Biochemist: The target is PhnG, a subunit of alpha-D-ribose 1-methylphosphonate 5-triphosphate synthase: MTSGEVHEQERRKAAMAVLAHASGEDIVRLMATSGLPLDAEMLRGPECGLVTVRGRIGGGGAPFNVGEASVTRATARVASGVVGHAYALGRDKEKARLAAIADALWQEPEHQETLEAKVLAPLRQGLDQARDVKRAETAATKVDFFTMVRGED

The starting binder is a nanobody: QVQLQESGGGLVQAGGSLRLSCTVSGRILSIFLAGWFRQAAGKGREFVAAMSDDGSSTYHTDSVKGRFTISKDSAKNTMYLQMNSLKPEDTAVYYCAHLARFTVDGGDYYENNWGQGTQVTVSS

This is the structural model for those sequences.
């Protein structure tokens, strides 16, 4: 695996984390106002489920169960045939659908820059502000959930 | 299928007003957002305004806030963009668009529909 391939996988993972944590209202607004081609077929879901939420103390501790959280999963195929996948916290099915479409568009070179500029960057800015307020409260649990579901970073 | 038809464009002097209309025909779909985009000559298409299906949420790009108002006639299938205090930089082709979801033959789809556009020209 080349350094460029590792960097691209890390960028995609980071982009999808933004979508997973962002509000459904913001995702719908930013996707629909982006001008991106949103035509798609849902191949799987959206379907809601429960996952074990695991915590970690001090960055070095072993994971432990802290409870269960709702997750909605979706898979979409966009007009080009590219397939995207999403996990979204909560039960918001439209969030999961649009996040899966975004994952597919992100993989297309002709749409990746627009998605970053018009959708992901505004979402990231909002999450950074909210995360600064709430980080001491919940951030470690959300990070461990994504790491556990997607495997190692 | 689904057709979007814009009307109401034209030539107007700076400071004037126009009202654009977008009528939707064809099959009835669940619409999450509907709105307006514009494209000036030599530029990319930019977002102008949008509203949720039930009208409870509206969004406007910063350059049109306070001047443009998006609205919907609940009697049917027509969305409006009231454009006041028009400026030469508002000159563009205006497109209506909507994001809809539907189910057909067991498949679950998103459909992004666009109108053909209507020219708005604001003279100084």
């Amino acid at each position: 695996m080349t350094s460029g391939e590792v960097h691209e996988q890390e960028r995609r993972k980071a982009a999808m984390a933004v979508l997973a944590h962002a509000s459904g209202e913001d995702i719908v607004r930013l996707m629909a106002t982006s001008g991106l081609p949103l035509d798609a077929e849902m191949l799987r879901g959206p379907e809601c489920g429960l996952v074990t939420v695991r915590g970690r103390i001090g960055g070095g501790g072993a994971p432990f169960n802290v409870g269960e959280a709702s997750v909605t999963r979706a898979t979409a195929r966009v007009a080009s045939g590219v397939v995207g996948h999403a996990y979204a916290l909560g039960r918001d099915k439209e969030k999961a659908r649009l996040a899966a479409i975004a994952d597919a568009l992100w993989q297309e070179p002709e749409h990746q820059e627009t998605l970053e500029a018009k959708v992901l960057a505004p979402l990231r800015q909002g999450l950074d502000q909210a995360r600064d307020v709430k980080r001491a409260e919940t951030a470690a649990t959300k990070v461990d959930f994504f790491t556990m579901v997607r495997g190692e970073d | 299928q689904v057709q979007l038809q814009e009307s109401g464009g034209g030539l107007v002097q700076a400071g004037g007003s126009l009202r654009l209309s977008c009528t939707v025909s064809g099959r009835i779909l669940s619409i999450f957002l509907a709105g307006w985009f514009r494209q000036a000559a030599g530029k990319g298409r930019e977002f102008v305004a949008a509203m949720s299906d039930d009208g409870s949420s509206t969004y406007h790009t910063d350059s049109v806030k306070g001047r443009f108002t998006i609205s919907k006639d609940s009697a049917k299938n027509t969305m409006y963009l009231q454009m006041n205090s028009l400026k030469p930089e508002d000159t563009a082709v205006y497109y209506c668009a909507h994001l809809a979801r539907f189910t057909v033959d067991g498949g679950d789809y998103y459909e992004n529909n666009w109108g053909q556009g209507t020219q708005v020209t604001v003279s100084s």

Where does it sit?

Structural biologist: On a target surface formed by helical residues from Glu25 to Thr33 and Glu94 to Ile101, a loop bearing Leu38 and Asp39, and the Ala40 to Met42 strand. Numbering is sequential along each chain, not by an antibody scheme. All structures and outcomes here are computed, not measured.

Biochemist: What does Arg101Ser do in the binder's CDR3?

Structural biologist: Arg101 forms a salt bridge with target Glu94 and lies against the like-charged target Arg97. With serine, predicted affinity is much lower, and the binder cannot be placed reliably. The short, neutral side chain probably gives up an important charge pair.

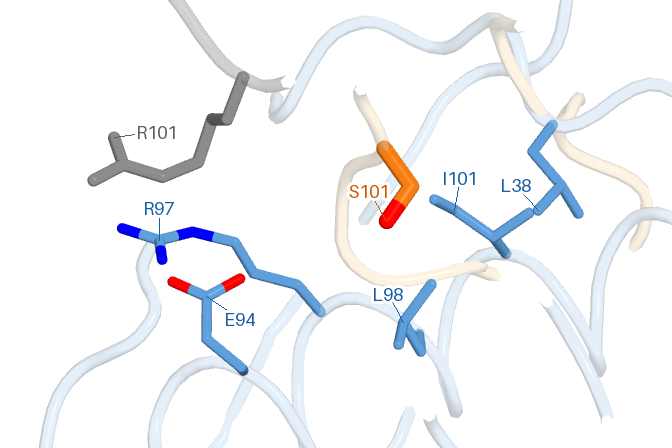
Arg101Ser is overlaid on the baseline pose, with the old side chain gray, the new one orange and target residues, including Glu94 and Arg97, blue. Throughout, dashed lines are the polar contacts of just the one model drawn; some don't hold up in repeat predictions, and the text doesn't count them.

Biochemist: And Ser57Lys/Tyr59Trp/Asn112Leu?

Structural biologist: In CDR2, Ser57 grazes target Glu25 and Tyr59 rests against target Arg29. In CDR3, Asn112 contacts target Leu38, and its backbone hydrogen-bonds to target Asp39. Predicted affinity falls steeply. No dependable complex emerges, and this variant alone cannot show which replacement is responsible.

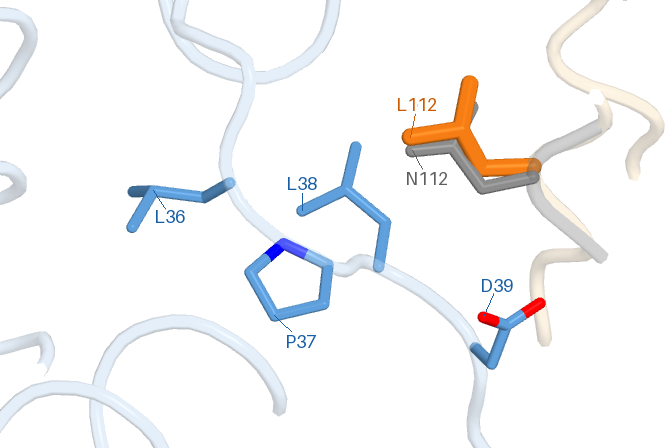
Asn112Leu is overlaid on the baseline pose near target Leu38 and Asp39.

Biochemist: What about Ala50Val/Tyr59Ala/Arg101Tyr/Tyr109Phe?

Structural biologist: Ala50 in CDR2 brushes target Thr33, while Tyr59, Arg101 and CDR3's Tyr109 meet target Arg29, Glu94 and Glu41, respectively. This variant has far lower predicted affinity and no clear binding mode. Removing both an aromatic contact and a salt bridge may contribute.

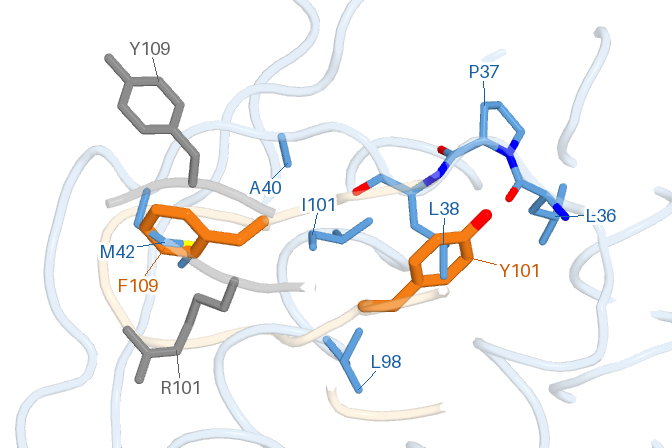
Arg101Tyr/Tyr109Phe is superimposed on the baseline pose, with target Leu38, Met42 and Leu98.

Biochemist: How does Leu33Met/Arg101Ser/Asn112Leu fare?

Structural biologist: Leu33 in CDR1 sits against target Val28 and Ala32, Arg101 pairs with target Glu94, and Asn112 meets target Leu38 and Asp39. Predicted affinity is much lower, with the binder's placement uncertain. Arg101Ser does that by itself, so we learn little about its companions.

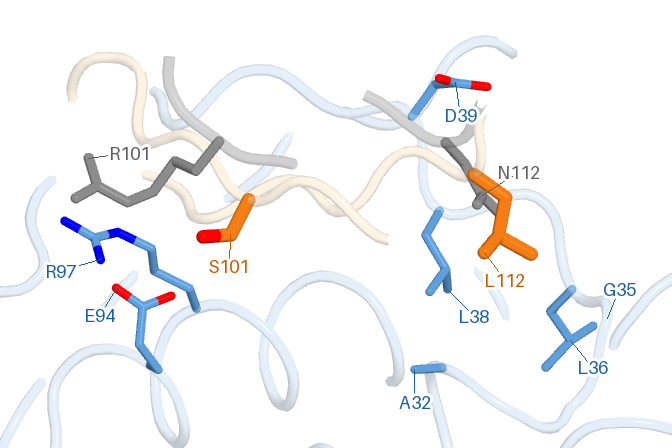
Arg101Ser/Asn112Leu is overlaid on the baseline pose, with target Leu38, Asp39 and Glu94.

Biochemist: What happens with Phe32Ile/Ser57Lys/Tyr59Trp?

Structural biologist: Phe32 in CDR1 touches target Glu94, Ser57 just reaches target Glu25, and Tyr59 leans on target Arg29. Predicted affinity is higher, and this becomes the baseline. Ile32 and Trp59 keep the same partners, Lys57 makes a salt bridge with target Glu25, and binder Tyr110 gains packing against target Met42 and Glu94. The new charge pair is a plausible cause, though no replacement is isolated.

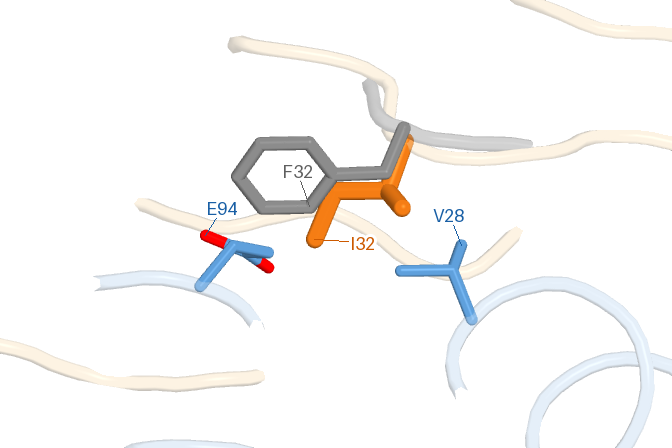
Phe32Ile is shown with target Val28 and Glu94.

Biochemist: On that baseline, what of Arg101Trp/Tyr109Phe/Asn112Asp?

Structural biologist: Arg101 pairs with target Glu94, Tyr109 contacts target Glu41, and Asn112 meets target Leu38 and Asp39. Predicted affinity drops sharply, leaving no trustworthy structure. Tryptophan cannot supply the salt bridge, and aspartate might repel target Asp39.

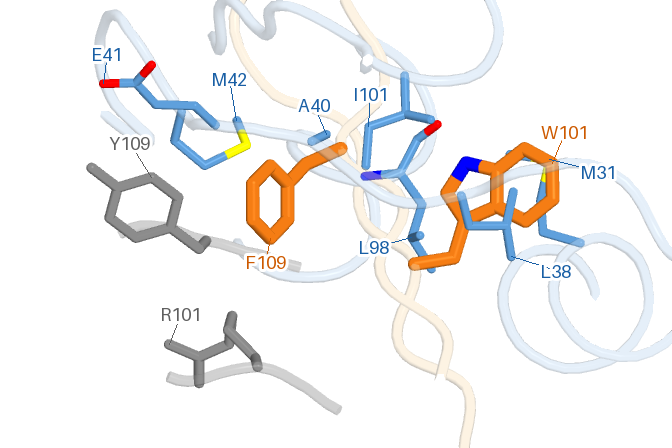
Arg101Trp/Tyr109Phe is superimposed on the baseline pose, with target Ala40, Glu41 and Met42.

Biochemist: And Glu111Asp by itself?

Structural biologist: Glu111 in CDR3 has only a glancing contact with target Asp39. The replacement gives much lower predicted affinity. The shorter side chain puts its negative charge close to that aspartate, and binder Ile32 loses contact with target Glu94. Repulsion is the likely reason: preserving a charge does not preserve its position.

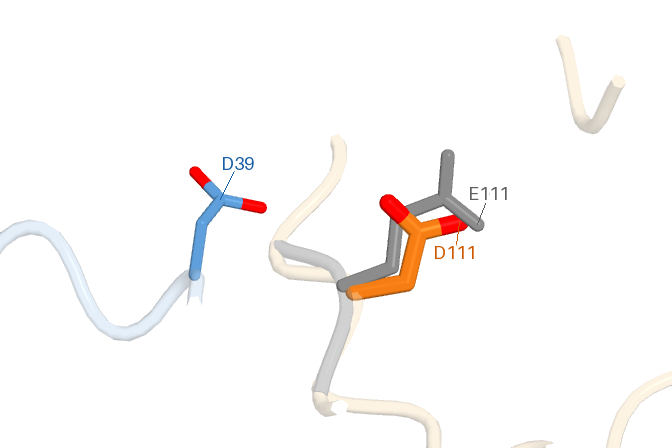
Glu111Asp is shown beside target Asp39.

Biochemist: What does Tyr110Thr do?

Structural biologist: Tyr110 in CDR3 contacts target Met42, Glu94, Arg97, Leu98 and Ile101, hydrogen-bonds to that glutamate, and pairs backbone to backbone with target Ala40. Predicted affinity rises, so threonine is carried forward. It keeps the backbone bond and the contact with target Ile101, and adds a hydrogen bond to target Arg97. Binder Trp59 now reaches target Glu25, while Asn112 loses its packing against target Leu38. A small polar side chain may suit the neighboring arginine better, even though it touches less.

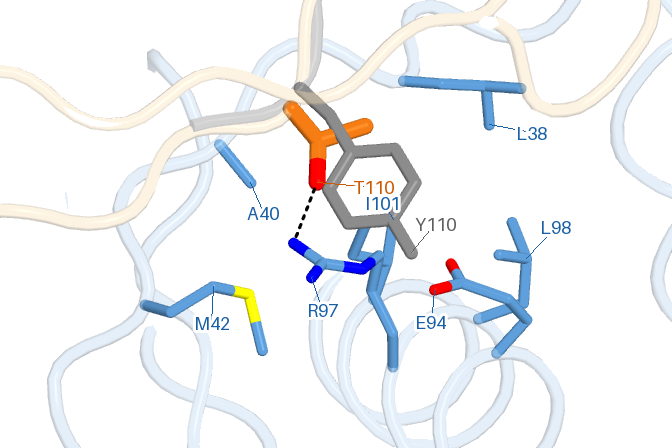
Tyr110Thr is shown among target Ala40, Glu94, Arg97 and Ile101.

Biochemist: What about Leu33Met alone?

Structural biologist: Leu33 lies against target Val28 and Ala32. Methionine gives higher predicted affinity and joins the baseline. It contacts target Arg29 and Ala32, while binder Trp59 leaves target Glu25. Its flexible, unbranched chain may follow the helix more comfortably, a benefit not visible in the earlier combination.

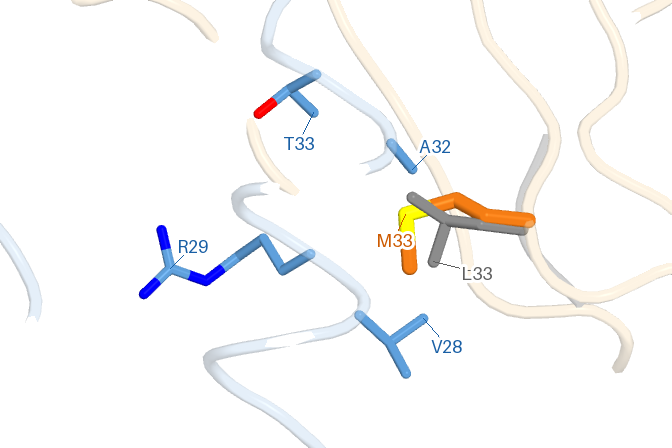
Leu33Met is shown with target Val28, Arg29, Ala32 and Thr33.

Biochemist: And Asn112Leu alone?

Structural biologist: In this baseline, Asn112 again touches target Leu38 and bonds through its backbone to target Asp39. Predicted affinity is far lower. The binder shifts, and Leu112 has no consistent target contact. Leucine has the same backbone, so the side chain presumably influences how this end of CDR3 settles.

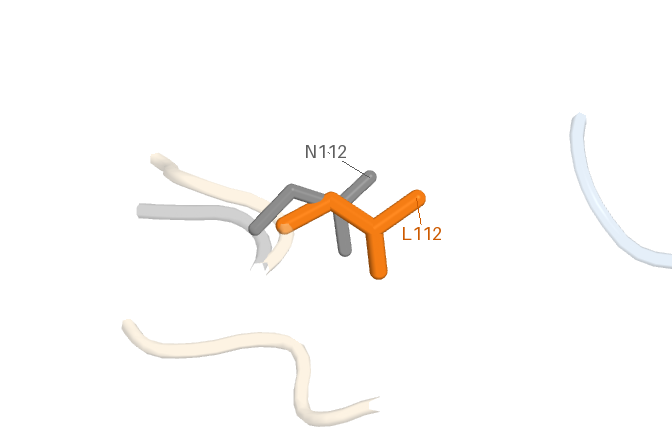
Asn112Leu is shown with the old binder overlaid on the variant's pose.

Biochemist: How does Lys57Leu/Leu99Phe/Asn112Leu compare?

Structural biologist: Lys57 pairs with target Glu25, Leu99 in CDR3 contacts target Ala32 and Leu38, and Asn112 meets the target loop. Predicted affinity is much lower, without a credible arrangement of the chains. Asn112Leu could account for that, and losing lysine's charge may add to it.

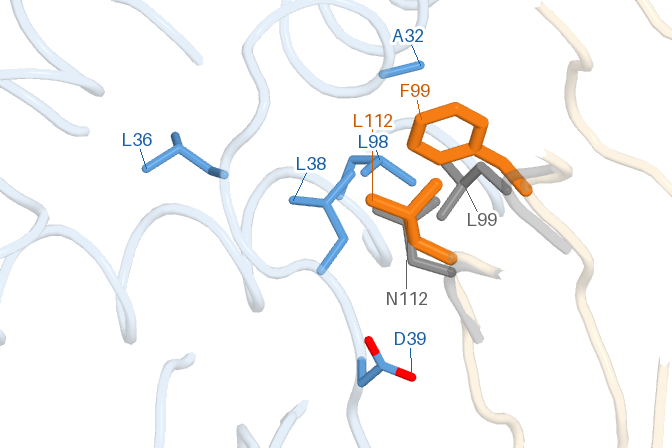
Leu99Phe/Asn112Leu is overlaid on the baseline pose, with target Ala32, Leu38 and Asp39.

Biochemist: What comes of Ile28Thr/Thr103Ser/Gly107Thr/Glu111Ser?

Structural biologist: Ile28 in CDR1 and Thr103 and Gly107 in CDR3 have no regular target partners, and Glu111 skims target Asp39. Predicted affinity is higher, and all four enter the baseline. Thr107 now contacts target Glu41, Ser111 remains marginal, and the other two still make no consistent contact. The added packing or the removal of an acid near target Asp39 could help, but their effects cannot be separated.

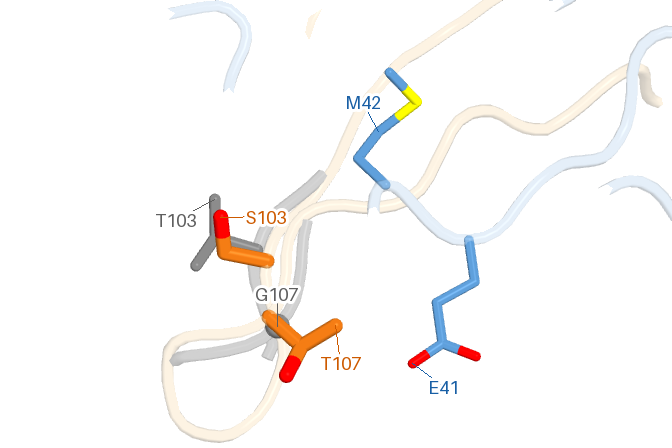
Thr103Ser/Gly107Thr is shown with target Glu41 and Met42.

Biochemist: What about Asp108Trp?

Structural biologist: Asp108 in CDR3 forms a salt bridge with target Arg97 and lies against target Met42, their backbones hydrogen-bonded. Tryptophan makes predicted affinity much lower, and no reliable complex results. Lost charge and added bulk probably unsettle the pairing with the strand.

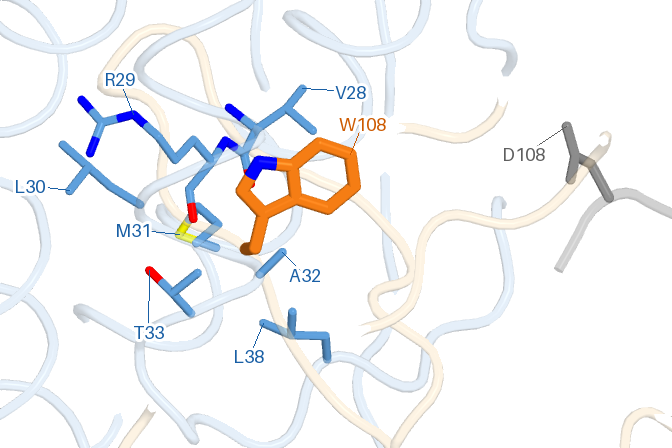
Asp108Trp is superimposed on the baseline pose, with target Val28 through Thr33 and Leu38.

Biochemist: And Arg101Lys/Tyr109Arg/Ser111Asn?

Structural biologist: Arg101 pairs with target Glu94, Tyr109 rests on target Glu41, and Ser111 grazes target Asp39. Here predicted affinity is lower. Lys101 preserves the salt bridge and Asn111 hydrogen-bonds to target Asp39, but Arg109 only brushes target Ala40, Glu41 and Arg97. Losing the aromatic packing may outweigh the new bond.

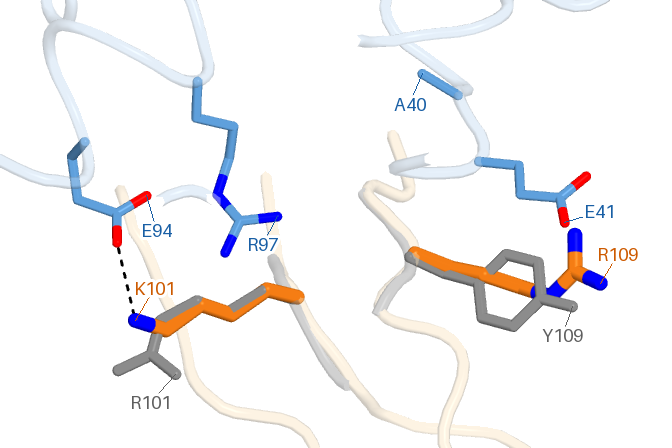
Arg101Lys/Tyr109Arg is shown with target Ala40, Glu41, Glu94 and Arg97.

Biochemist: What does Leu99Phe/Thr110Arg/Asn112Ser do?

Structural biologist: Leu99 now touches target Ala32, Leu38 and Leu98, Thr110 engages target Ala40, Arg97 and Ile101, and Asn112 meets target Leu38 and Asp39. Predicted affinity falls a long way, and the binding geometry is unresolved. Crowding is possible, as is repulsion between the new arginine and target Arg97.

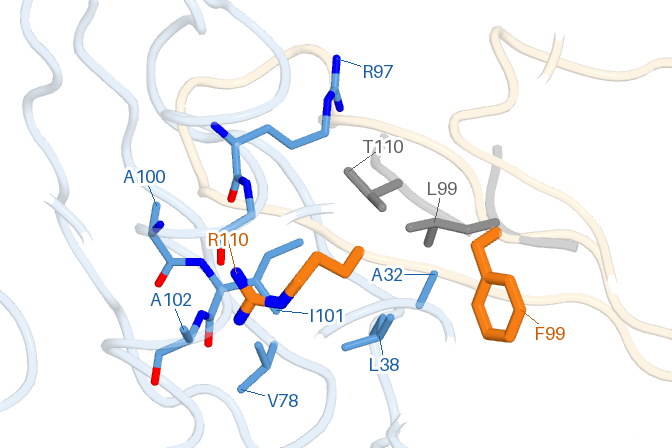
Leu99Phe/Thr110Arg is overlaid on the baseline pose, with target Leu38, Arg97 and Ile101.

Biochemist: How about Trp59Tyr/Thr110Met/Asn112Tyr?

Structural biologist: Trp59 lies against target Arg29, Thr110 hydrogen-bonds to target Arg97 and Ala40, and Asn112 contacts the target loop. The variant has lower predicted affinity. Both tyrosines retain the old contacts and add hydrogen bonds, Tyr59 to target Glu25 and Tyr112 to the backbone of target Ala32. Met110 reaches target Leu98 but lacks the bond to target Arg97, which may matter more than those gains.

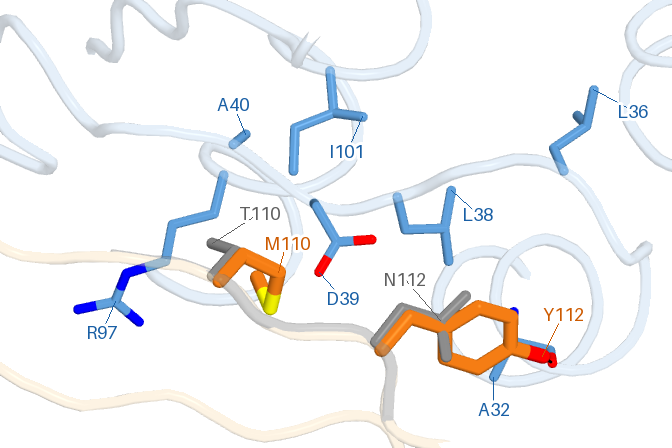
Thr110Met/Asn112Tyr is shown with target Ala32, Leu38, Asp39 and Arg97.

Biochemist: And Leu99Phe/Asp108Glu/Tyr109Lys?

Structural biologist: Leu99 contacts target Ala32, Leu38 and Leu98, Asp108 engages target Met42 and Arg97, and Tyr109 touches target Glu41. Predicted affinity is far lower. The new residues keep those partners except target Ala32, and binder Thr110 and Asn112 gain bonds to the target backbone. However, Arg101 loses its salt bridge with target Glu94, and Thr110 its bond to target Arg97. The cost seems to fall on neighbors that are themselves unchanged.

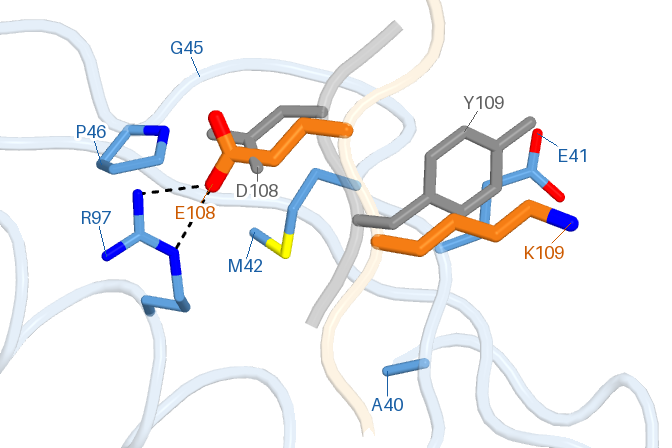
Asp108Glu/Tyr109Lys is shown with target Glu41, Met42 and Arg97.

Biochemist: What happens with Ile32Val/Asp108Ser/Thr110Ile?

Structural biologist: Ile32 touches target Glu94, while Asp108 and Thr110 both engage target Arg97 and the strand backbone. Predicted affinity is much lower, with no convincing placement. Removing both polar partners of that arginine is a likely cause.

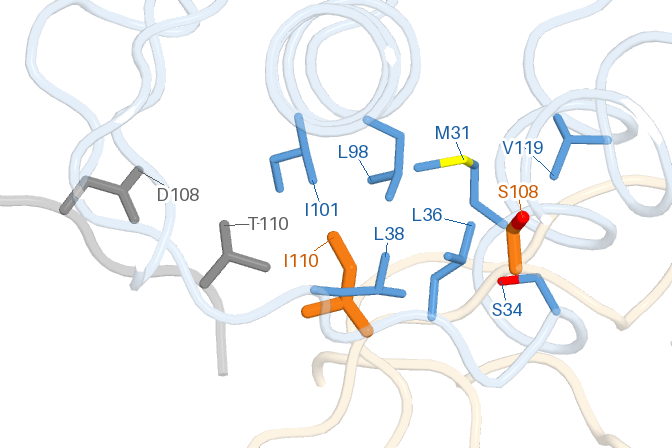
Asp108Ser/Thr110Ile is superimposed on the baseline pose, with target Leu38, Leu98 and Ile101.

Biochemist: Which design comes out best overall?

Structural biologist: The one carrying Ile28Thr/Phe32Ile/Leu33Met/Ser57Lys/Tyr59Trp/Thr103Ser/Gly107Thr/Tyr110Thr/Glu111Ser, with much higher predicted affinity than the start and a confidently modelled interface. Its sequence is: QVQLQESGGGLVQAGGSLRLSCTVSGRTLSIIMAGWFRQAAGKGREFVAAMSDDGSKTWHTDSVKGRFTISKDSAKNTMYLQMNSLKPEDTAVYYCAHLARFSVDGTDYTSNNWGQGTQVTVSS

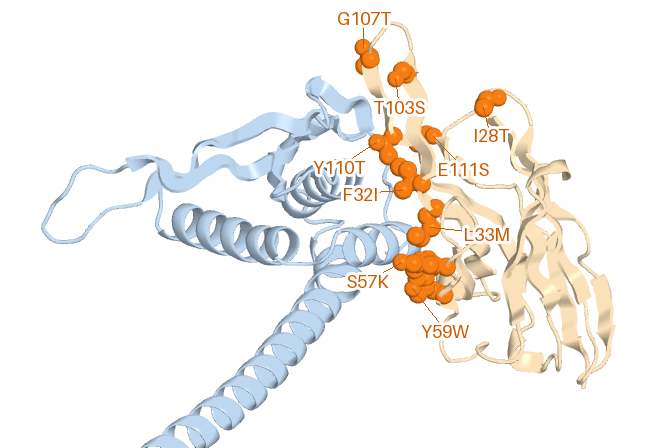
The final complex shows the target in pale blue, the binder in pale orange and side chains differing from the start as orange spheres.

Biochemist: So what does this target want from a binder?

Structural biologist: The predictions favor a CDR3 whose backbone, at 108, 110 and 112, bonds along target Met42, Ala40 and Asp39. Its side chains complement the nearby helix, with Arg101 facing target Glu94, and Asp108 and the small, polar Thr110 facing target Arg97. Thr107 and Tyr109 cover target Glu41, and Asn112 sits against the loop.

They also favor flexible, nonpolar Met33 beside target Ala32, with Leu99 against target Leu38 and Leu98, and framework Phe37 and Phe47 against target Thr33. In CDR2, a positive residue at 57 meets target Glu25 and an aromatic at 59 meets target Arg29. Of the retained replacements, only Tyr110Thr and Leu33Met have individual support.

The clearest things to avoid in the binder are serine at 101, tryptophan at 108, aspartate at 111 and leucine at 112. Phenylalanine at 99, positive residues at 109 and arginine, methionine or isoleucine at 110 also look unfavorable, though that evidence comes only from combinations.